The binder covered a largely helical face of a bacterial Imm-5-like domain-containing protein, where basic side chains surrounded a patch of aromatic and aliphatic ones and a histidine-bearing loop lay along one edge. The binder itself was an acidic miniprotein of 78 residues that presented its first two helices to this surface.

Target sequence: MSKTEKEYFDLSIAQLQALGAWAADCAERSLTLYENIEQDDARPRRAIEGIRAFVASGKRTNALRKASLEAFRASSETKDLAASAAAKAASLAAASAFTHPFKDLRQAMHILGPASYSALAVELRNTATGQAEIEWAVANADESVADLLKKMPEQSGKGKRIDQLLQMLDQGIREKFK

Starting binder: GDEELEEFMEEILNEMLWALIDAMDNGENPEEAAELIELAEELIAEYEEAAKEGPVSEELKELAESVKERLEEMKAQQ

In silico complex, binder last:
């Protein structure tokens, strides 16, 4: 057990499947930004395919954990910042299946990260597009995603651009499902 | 930036910590357990390489130590 105790809550596989579907949809919006740069590297695509397989089966596997790690490695290896953000979105989409049932600022990254990094990726190609991607992600989030997000601390937006995008998404979803 | 990399590594280490806890509680079959152990060792190696390149937060260091502790417990359980 961790030396730090956390506040726990109920979290079902079905809720994680709903999250995974939304996360996959969000991450897929920027996947081509990676693939146009790193044409022979399918690791981000495999991470998204992995989370979609979890959405269909409800079965969390070590292969899915590995796919997430491999997409993270892809994000670190590429020199293109937009491609890197797209790979991070894919990695976090695969990781969303493993969101833990405790209240922690860091767990919000598994929920919001796919959409936020996808927005960062498209914004790095065209600065006017990040806000639109956040709006799309909010419009496509359902109540199941919002219920999970409300279990987490609110995002402050303090920090780098990714933190601002996280806060915009967090605020938008919470407002939509008041 | 470097802070974004640390935050990302922290999330992945946290995922691994809970995977190890779940596996020990549920009694994974030997093949699944071996795969998880190998993945945990890969992640720890990546953390240790990152830690050589510069200072890491105490939070990340404690998380990595927790992962290492659970990894050793799981290996002893197998």
């Amino acid at each position: 057990m961790s030396k730090t105790e956390k506040e726990y809550f109920d979290l079902s596989i079905a809720q994680l499947q709903a999250l995974g579907a939304w996360a996959a949809d969000c991450a897929e919006r920027s996947l081509t930004l990676y693939e146009n740069i790193e044409q022979d590297d399918a690791r981000p695509r495999r991470a998204i395919e992995g989370i979609r397989a979890f959405v269909a089966s409800g079965k969390r596997t070590n292969a899915l954990r590995k796919a997430s790690l491999e997409a993270f490695r892809a994000s670190s290896e590429t020199k293109d910042l937009a491609a890197s953000a797209a790979a991070k979105a894919a990695s976090l989409a695969a990781a969303s299946a493993f969101t833990h049932p405790f209240k922690d600022l860091r767990q919000a990254m598994h929920i919001l990260g796919p959409a936020s990094y996808s927005a960062l990726a498209v914004e790095l190609r065209n600065t006017a597009t990040g806000q639109a991607e956040i709006e799309w992600a909010v419009a496509n989030a359902d109540e199941s995603v919002a219920d999970l997000l409300k279990k987490m601390p609110e995002q402050s937006g303090k920090g780098k651009r990714i933190d601002q995008l996280l806060q915009m998404l967090d605020q938008g979803i919470r407002e939509k499902f008041k | 930036g470097d802070e974004e990399l640390e935050e990302f590594m922290e999330e992945i280490l946290n995922e691994m910590l809970w995977a190890l806890i779940d596996a020990m509680d549920n009694g994974e079959n030997p093949e699944e357990a071996a795969e998880l152990i190998e993945l945990a060792e890969e992640l720890i190696a990546e953390y240790e390489e990152a830690a050589k390149e510069g200072p890491v937060s105490e939070e990340l260091k404690e998380l990595a130590e927790s992962v290492k502790e659970r990894l050793e417990e799981m290996k002893a359980q197998q």

The structures and binding effects described here, however plausible, were computed and not measured. Each round altered the best binder so far, called the parent sequence, and was judged against it. All substitutions were in the binder.

## Round 1: Positions 10 and 11

The paired substitutions of glutamate 10 to aspartate and glutamate 11 to serine enhanced predicted affinity for the target. On the first helix, Asp10 preserved the salt bridge to target Arg106 with a shorter side chain. Glu11 had rested against target Met109 and His110; Ser11 stayed beside the methionine and hydrogen-bonded to the histidine. A small polar group may have suited this spot, though the two effects could not be separated. Both substitutions were carried forward.

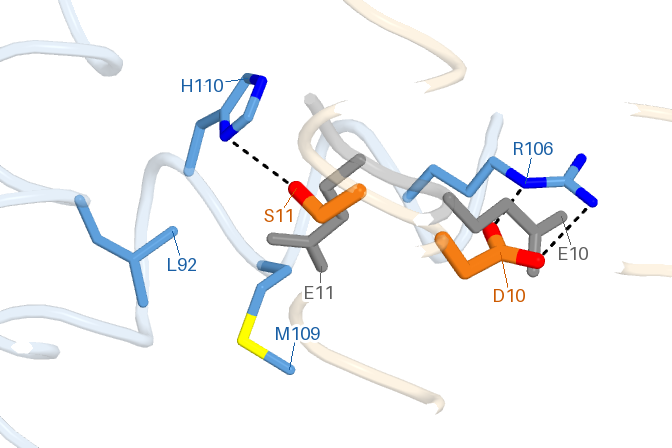
Glutamate 10 to aspartate and glutamate 11 to serine near target Arg106, Met109 and His110, with old side chains gray, new ones orange and target residues blue. In every panel, a dashed line is a polar contact in that particular model; a bond that most other predictions lack is treated as absent in the text.

## Round 2: Position 4

Changing glutamate 4 to tyrosine seemed to leave predicted affinity where it was. Near the start of the first helix, the glutamate had lain against target Ile162, whereas the tyrosine only grazed target Tyr117. The ring apparently found little surface to bury, and the parent sequence was kept.

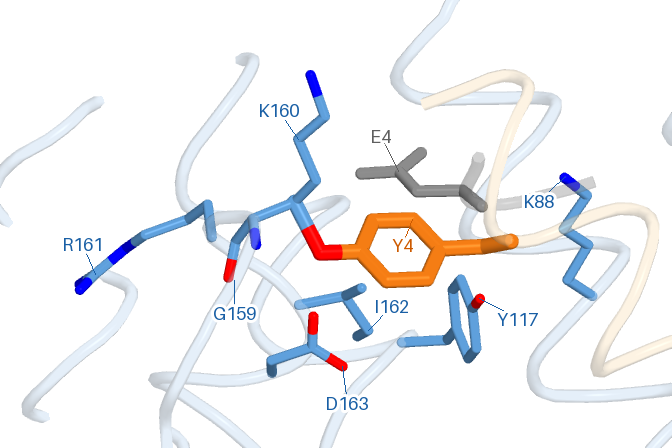
Glutamate 4 to tyrosine, with target Lys88, Tyr117 and Ile162.

## Round 3: Positions 18 and 23

When the binder underwent tryptophan 18 to arginine and alanine 23 to glycine, its complex was predicted to form more readily. Arg18 retained the tryptophan's contacts with His100 and Phe102 in the target loop, but gave up those with target Met1 and Lys3 and approached the like charge of target Lys6. Gly23 brushed target Arg65, where alanine had made no lasting contact.

Elsewhere on the first helix, binder Phe8, Ile12 and Met16 gained contacts with target Tyr117, Leu92 and Leu69, respectively, although the Ser11 hydrogen bond was lost. Closer seating of the helix may have explained the gain. Both substitutions were retained.

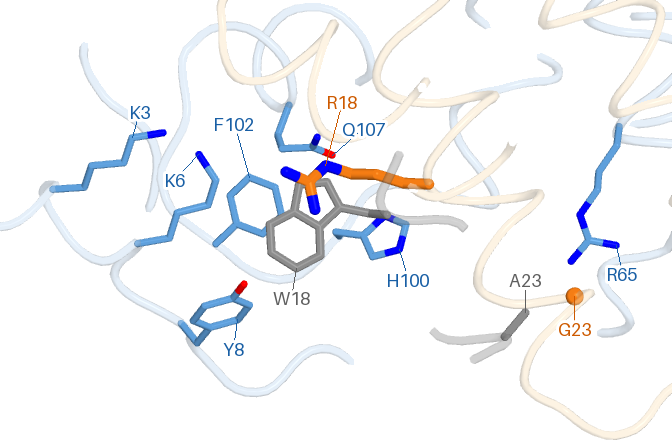
Tryptophan 18 to arginine and alanine 23 to glycine, with target Lys6, Arg65, His100 and Phe102.

## Round 4: Position 46

With glutamate 46 to asparagine, predicted binding came out far weaker than for the parent sequence. From the second helix, Glu46 had touched target Phe72 and formed a salt bridge with target Arg73. The shorter, neutral amide could not supply that charge pairing, a possible cause of the loss. The variant could not be placed reliably on the target, so its contacts remained unknown. Glutamate stayed.

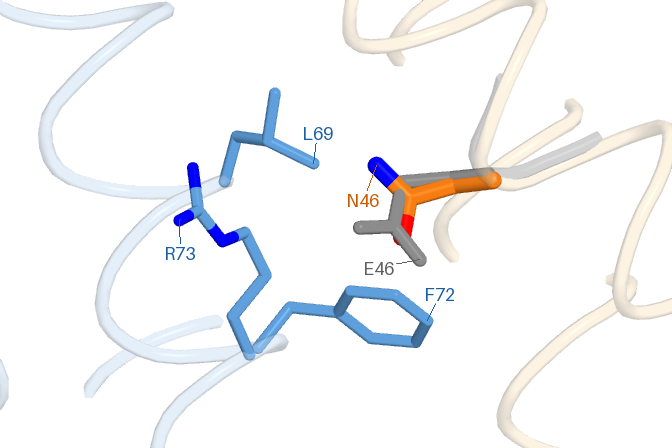
Glutamate 46 to asparagine, with target Leu69, Phe72 and Arg73.

## Round 5: Positions 5 and 53

The mutant combining leucine 5 to glutamate with glutamate 53 to lysine looked like an improvement in predicted binding. Leu5 had lacked a consistent partner in the parent sequence, but Glu5 formed a salt bridge with target Lys88. Binder Glu4 joined it there and also hydrogen-bonded to target Tyr117. Position 53, on the second helix, made no persistent target contact as either residue. Charge complementarity around Lys88 was the more evident explanation, though it was not tested alone. Both substitutions entered the parent sequence.

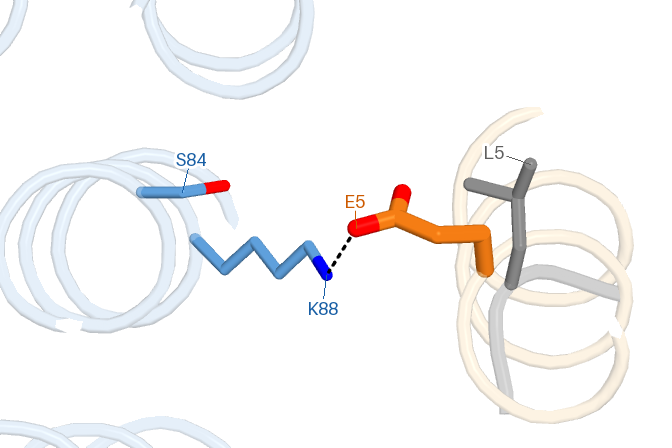
Leucine 5 to glutamate, with target Ser84 and Lys88.

## Round 6: Position 46

The glutamate 46 to phenylalanine substitution greatly reduced predicted affinity. The ring lay against target Leu69 and Arg73, but the salt bridge from this position disappeared, as did the one from binder Glu42 to the same arginine. Since both a polar and an aromatic replacement had fared badly, the negative charge at position 46 probably mattered. The substitution was discarded.

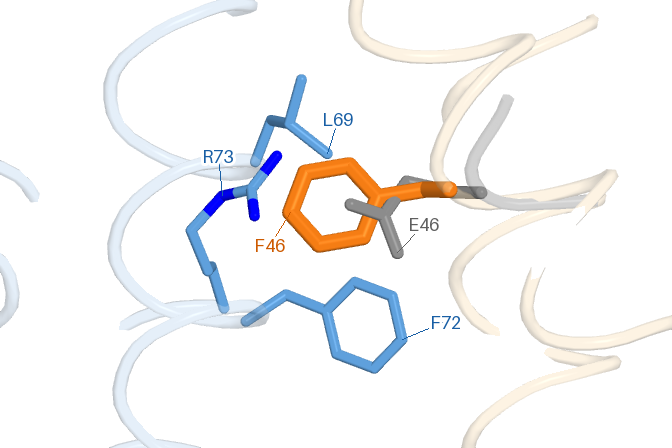
Glutamate 46 to phenylalanine, with target Leu69, Phe72 and Arg73.

## Round 7: Position 4

It appeared that glutamate 4 to alanine left modelled affinity about the same. Alanine still touched target Lys160 but surrendered the salt bridge to target Lys88 and the hydrogen bond to target Tyr117. Like the tyrosine result, this suggested a tolerant position, perhaps because polar contacts at the rim of an interface compete with water. The parent sequence was unchanged.

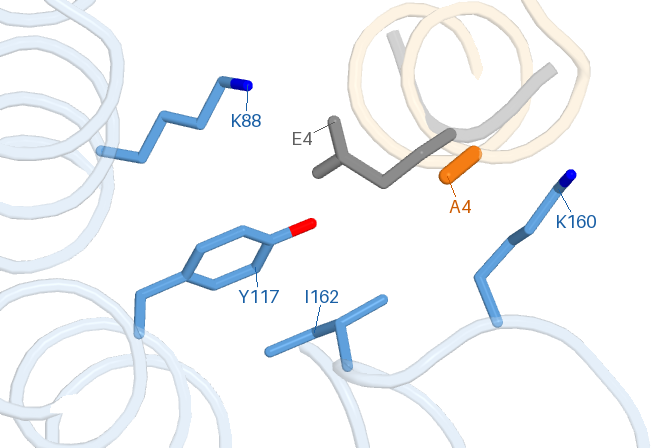
Glutamate 4 to alanine, with target Lys88, Tyr117 and Lys160.

## Round 8: Position 18

After a change of arginine 18 to threonine, the complex was expected to form much less readily. Threonine reached target His100 but not Phe102, and binder Asp22 lost its contact with that histidine. Relief from the nearby charge of target Lys6 did not compensate. Tryptophan and arginine had both spanned the two loop residues, so reach and a flat surface seemed to be what this site required. Arginine was kept.

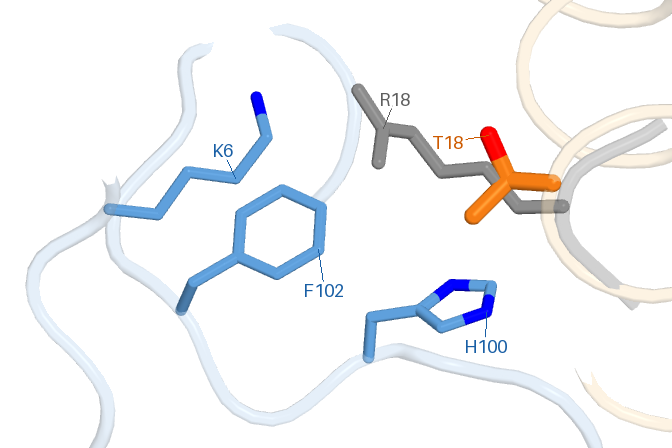
Arginine 18 to threonine, with target Lys6, His100 and Phe102.

## Round 9: Position 36

With leucine 36 to phenylalanine, modelled binding came out stronger than for the parent sequence. Both side chains, early in the second helix, lay against target Asn62. The visible differences arose nearby: in the binder's connecting loop, Glu28 gained salt bridges to target Arg60 and Arg65, and Glu32 hydrogen-bonded to Asn62 in place of binder Glu35. The larger ring may have helped settle this end of the binder. The substitution was adopted.

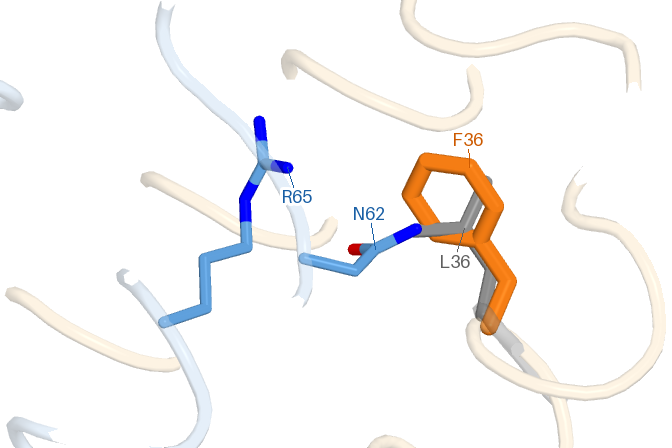
Leucine 36 to phenylalanine, with target Asn62 and Arg65.

## Round 10: Position 59

The glutamate 59 to tryptophan mutant looked like a long step backward in predicted binding. Reaching from the third helix, Glu59 had formed salt bridges with target Lys6 and Arg106, despite the like charge of target Asp104 close by. Tryptophan merely rested against Asp104. An uncharged indole was presumably a poor partner for this mostly basic patch, and it was not retained.

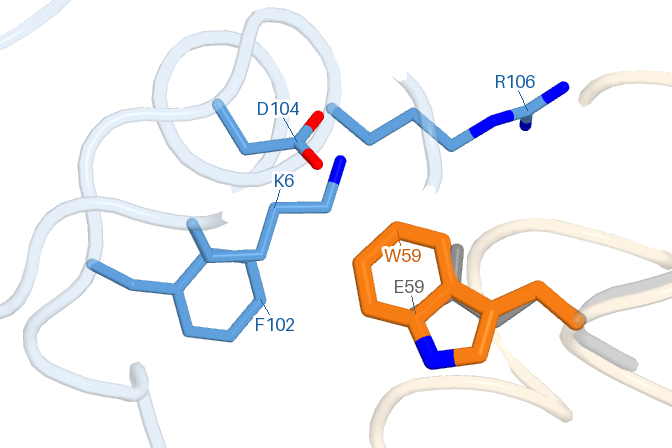
Glutamate 59 to tryptophan, with target Lys6, Asp104 and Arg106.

## Round 11: Positions 19 and 43

Together, the alanine 19 to serine and leucine 43 to proline substitutions reduced predicted affinity. The binder shifted on the target. Position 19 exchanged a backbone hydrogen bond to target Arg65 and contact with target Phe98 for contact with target Leu69, while position 43 moved from Leu69 to target Phe72. Binder Glu4 and Glu5 lost their salt bridges to target Lys88. Proline, lacking a backbone amide hydrogen, could have distorted the second helix, but the serine may also have contributed. Neither was kept.

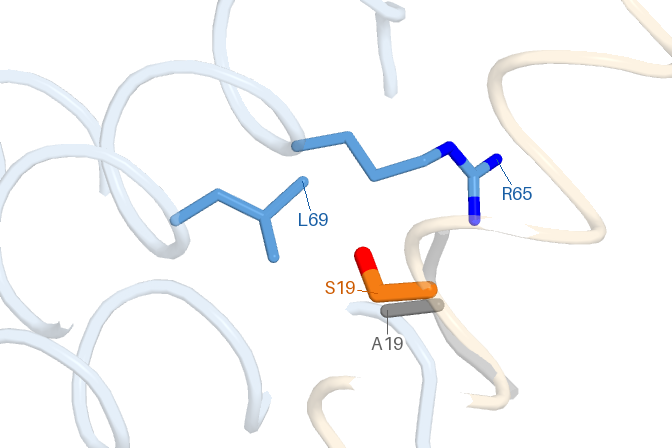
Alanine 19 to serine, with target Arg65 and Leu69 and the old binder superimposed on the new pose.

## Round 12: Position 8

It emerged that phenylalanine 8 to isoleucine left predicted affinity far lower. The ring, on the first helix, had nestled among target Phe72, Lys88, Leu92 and Tyr117. Isoleucine lost Leu92 while keeping the others, and binder Met16 parted from Phe72. Hydrophobicity alone thus seemed insufficient, the site probably needing the length and breadth of a ring. Phenylalanine remained.

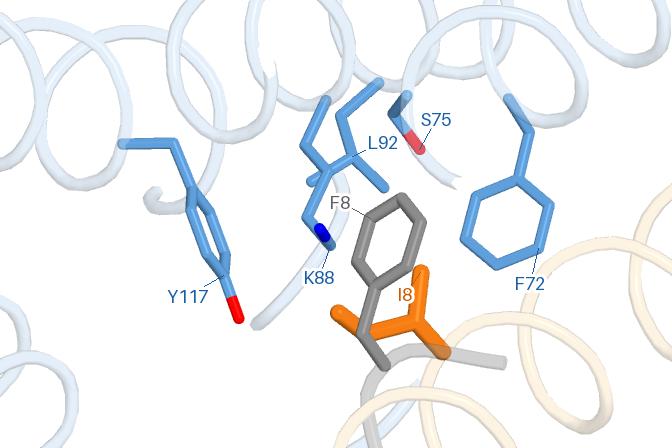
Phenylalanine 8 to isoleucine, with target Phe72, Lys88, Leu92 and Tyr117.

## Round 13: Position 12

Once isoleucine 12 was changed to phenylalanine, the complex was predicted to form more readily. One helical turn beyond Phe8, the isoleucine had touched target Phe72 and Leu92. The new ring kept Phe72 and left Leu92, spreading across target Ser68, Leu69 and Ser91, while binder Met16 moved from Leu69 and Phe72 toward target Arg65. The aromatic group probably filled this central surface more completely. It became part of the parent sequence.

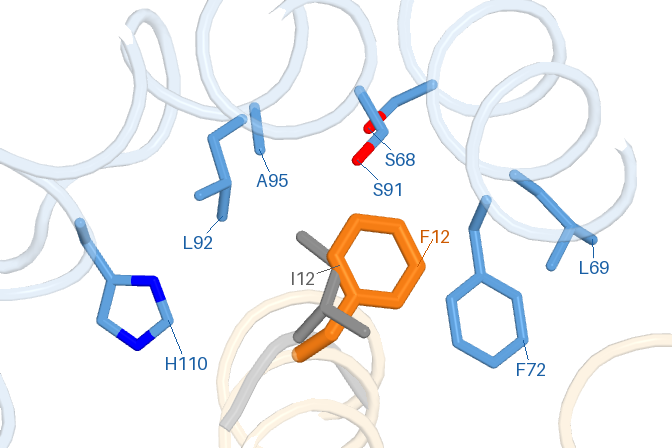
Isoleucine 12 to phenylalanine, with target Ser68, Leu69, Phe72, Ser91 and Leu92.

## Round 14: Positions 29 and 39

With asparagine 29 to leucine and leucine 39 to aspartate, computed binding came out much weaker than for the parent sequence. In the binder loop, Leu29 lost the hydrogen bond that asparagine had made to the backbone of target Arg60. On the second helix, Asp39 gained a hydrogen bond to target Asn62 and a salt bridge to target Lys66, but lost the leucine's contact with target Arg65. The new polar pairings may not have repaid the cost of desolvating a carboxylate, although either substitution could have caused the decline. Both were dropped.

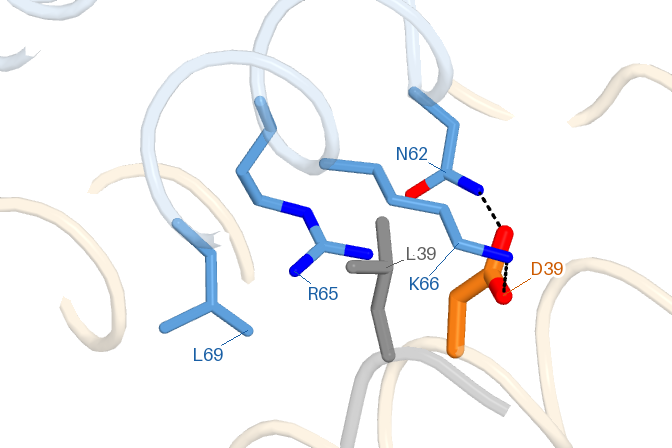
Leucine 39 to aspartate, with target Asn62, Arg65 and Lys66.

## Round 15: Position 27

The glycine 27 to isoleucine mutant looked no better and no worse in predicted binding. Neither residue engaged the target consistently from this loop position. The adjacent binder Glu28 lost its salt bridges to target Arg60 and Arg65 without evident penalty, which cast doubt on them as the source of the gain in round 9. The parent sequence stood.

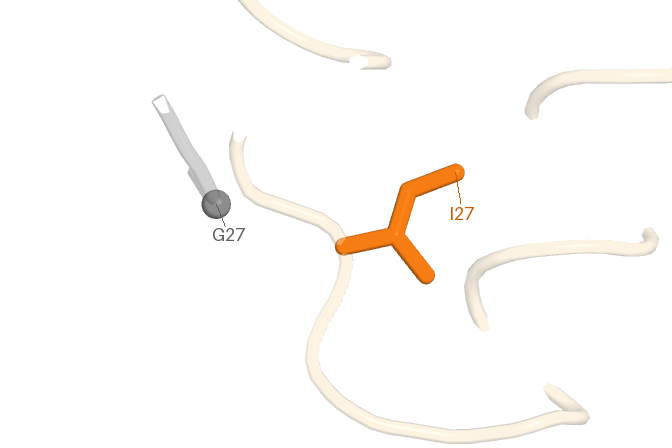
Glycine 27 to isoleucine, with no target residue near enough to be drawn.

## Round 16: Position 20

The leucine 20 to valine substitution was essentially neutral with respect to predicted affinity. From the first helix, leucine had only skimmed target Asn62 and Arg65, and valine skimmed Arg65 alone. There was apparently little contact to lose, and leucine was left in place.

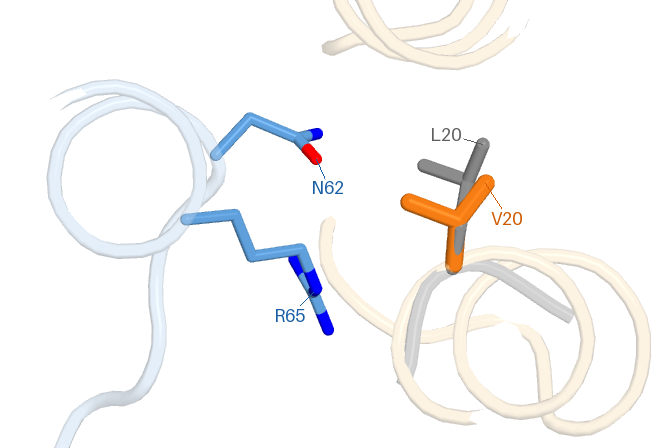
Leucine 20 to valine, with target Asn62 and Arg65.

## Round 17: Positions 8 and 20

Combining phenylalanine 8 to aspartate with leucine 20 to serine seemed to leave modelled affinity much lower. Asp8 took over the salt bridge to target Lys88 and the hydrogen bond to target Tyr117 from binder Glu4, but abandoned the ring's contacts with target Leu92 and Met109. Ser20 no longer touched the target with any regularity. The earlier isoleucine and valine results pointed toward the missing ring as the main cause, though serine was never tested alone. Neither substitution was carried forward.

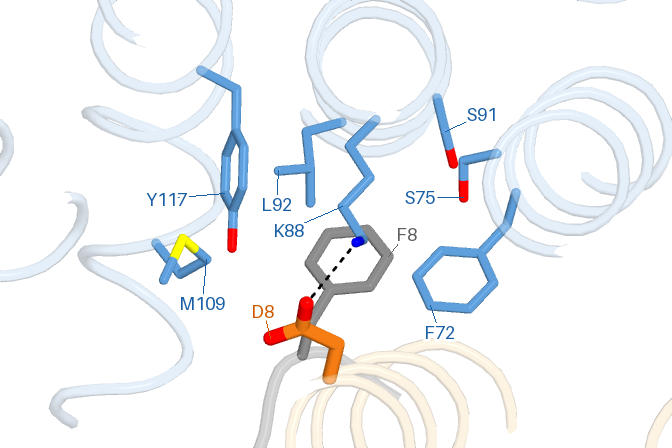
Phenylalanine 8 to aspartate, with target Phe72, Lys88, Leu92, Met109 and Tyr117.

## Round 18: Positions 3 and 42

When the binder underwent glutamate 3 to alanine and glutamate 42 to methionine, its complex was expected to form about as readily as before. Ala3 gave up a glancing contact with target Lys160. On the second helix, Met42 still lay against target Lys66 and Leu69, shedding both the salt bridges to target Lys66 and Arg73 and the likely repulsion from target Glu70. These effects may have roughly cancelled. The parent sequence was retained.

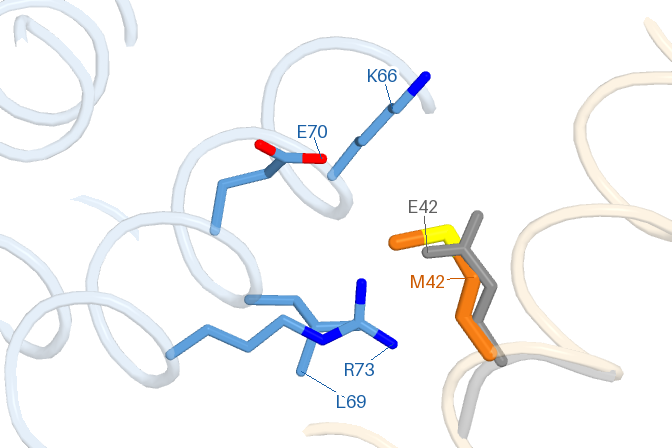
Glutamate 42 to methionine, with target Lys66, Leu69, Glu70 and Arg73.

## The final design and the target's preferences

The best design was the one from round 13, which combined Glu5, Asp10, Ser11, Phe12, Arg18, Gly23, Phe36 and Lys53. It was predicted to bind far better than the starting binder, and its interface was modelled with confidence.

Final binder: GDEEEEEFMDSFLNEMLRALIDGMDNGENPEEAAEFIELAEELIAEYEEAAKKGPVSEELKELAESVKERLEEMKAQQ

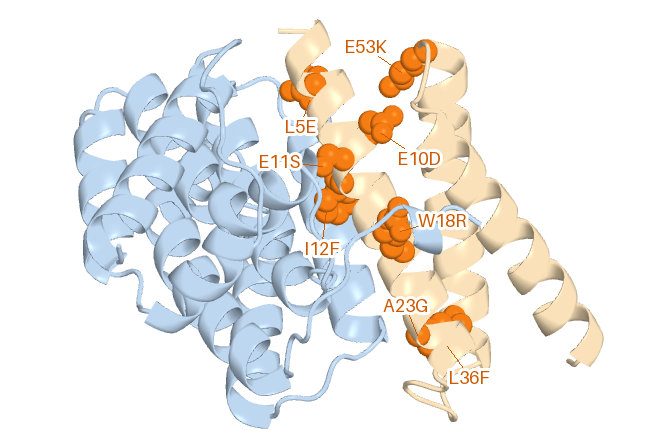
The final complex, with the target pale blue, the binder pale orange and side chains that differ from the start as orange spheres.

The predictions favored an aromatic center flanked by acidic side chains. Phenylalanines at binder positions 8 and 12 covered the surface around target Phe72, and isoleucine served less well at both. Position 18 called for a long side chain able to span target His100 and Phe102, while phenylalanine was preferred to leucine at position 36, beside target Asn62.

Among the charges, the clearest preferences were for binder Glu46 opposite target Arg73 and binder Glu59 between target Lys6 and Arg106. Binder Glu5 near target Lys88, Asp10 near target Arg106 and Ser11 near target His110 also accompanied predicted gains, though only in paired substitutions. Not every salt bridge mattered equally: binder positions 3, 4, 20, 27 and 42 tolerated at least some change.

The predictions argued against shrinking the side chains at binder positions 8 and 18 or removing the charge at 46 and 59. More tentatively, they disfavored proline within the second helix and the replacement of a well-packed hydrophobic residue, as at 8 or 39, with aspartate, even where a new salt bridge resulted.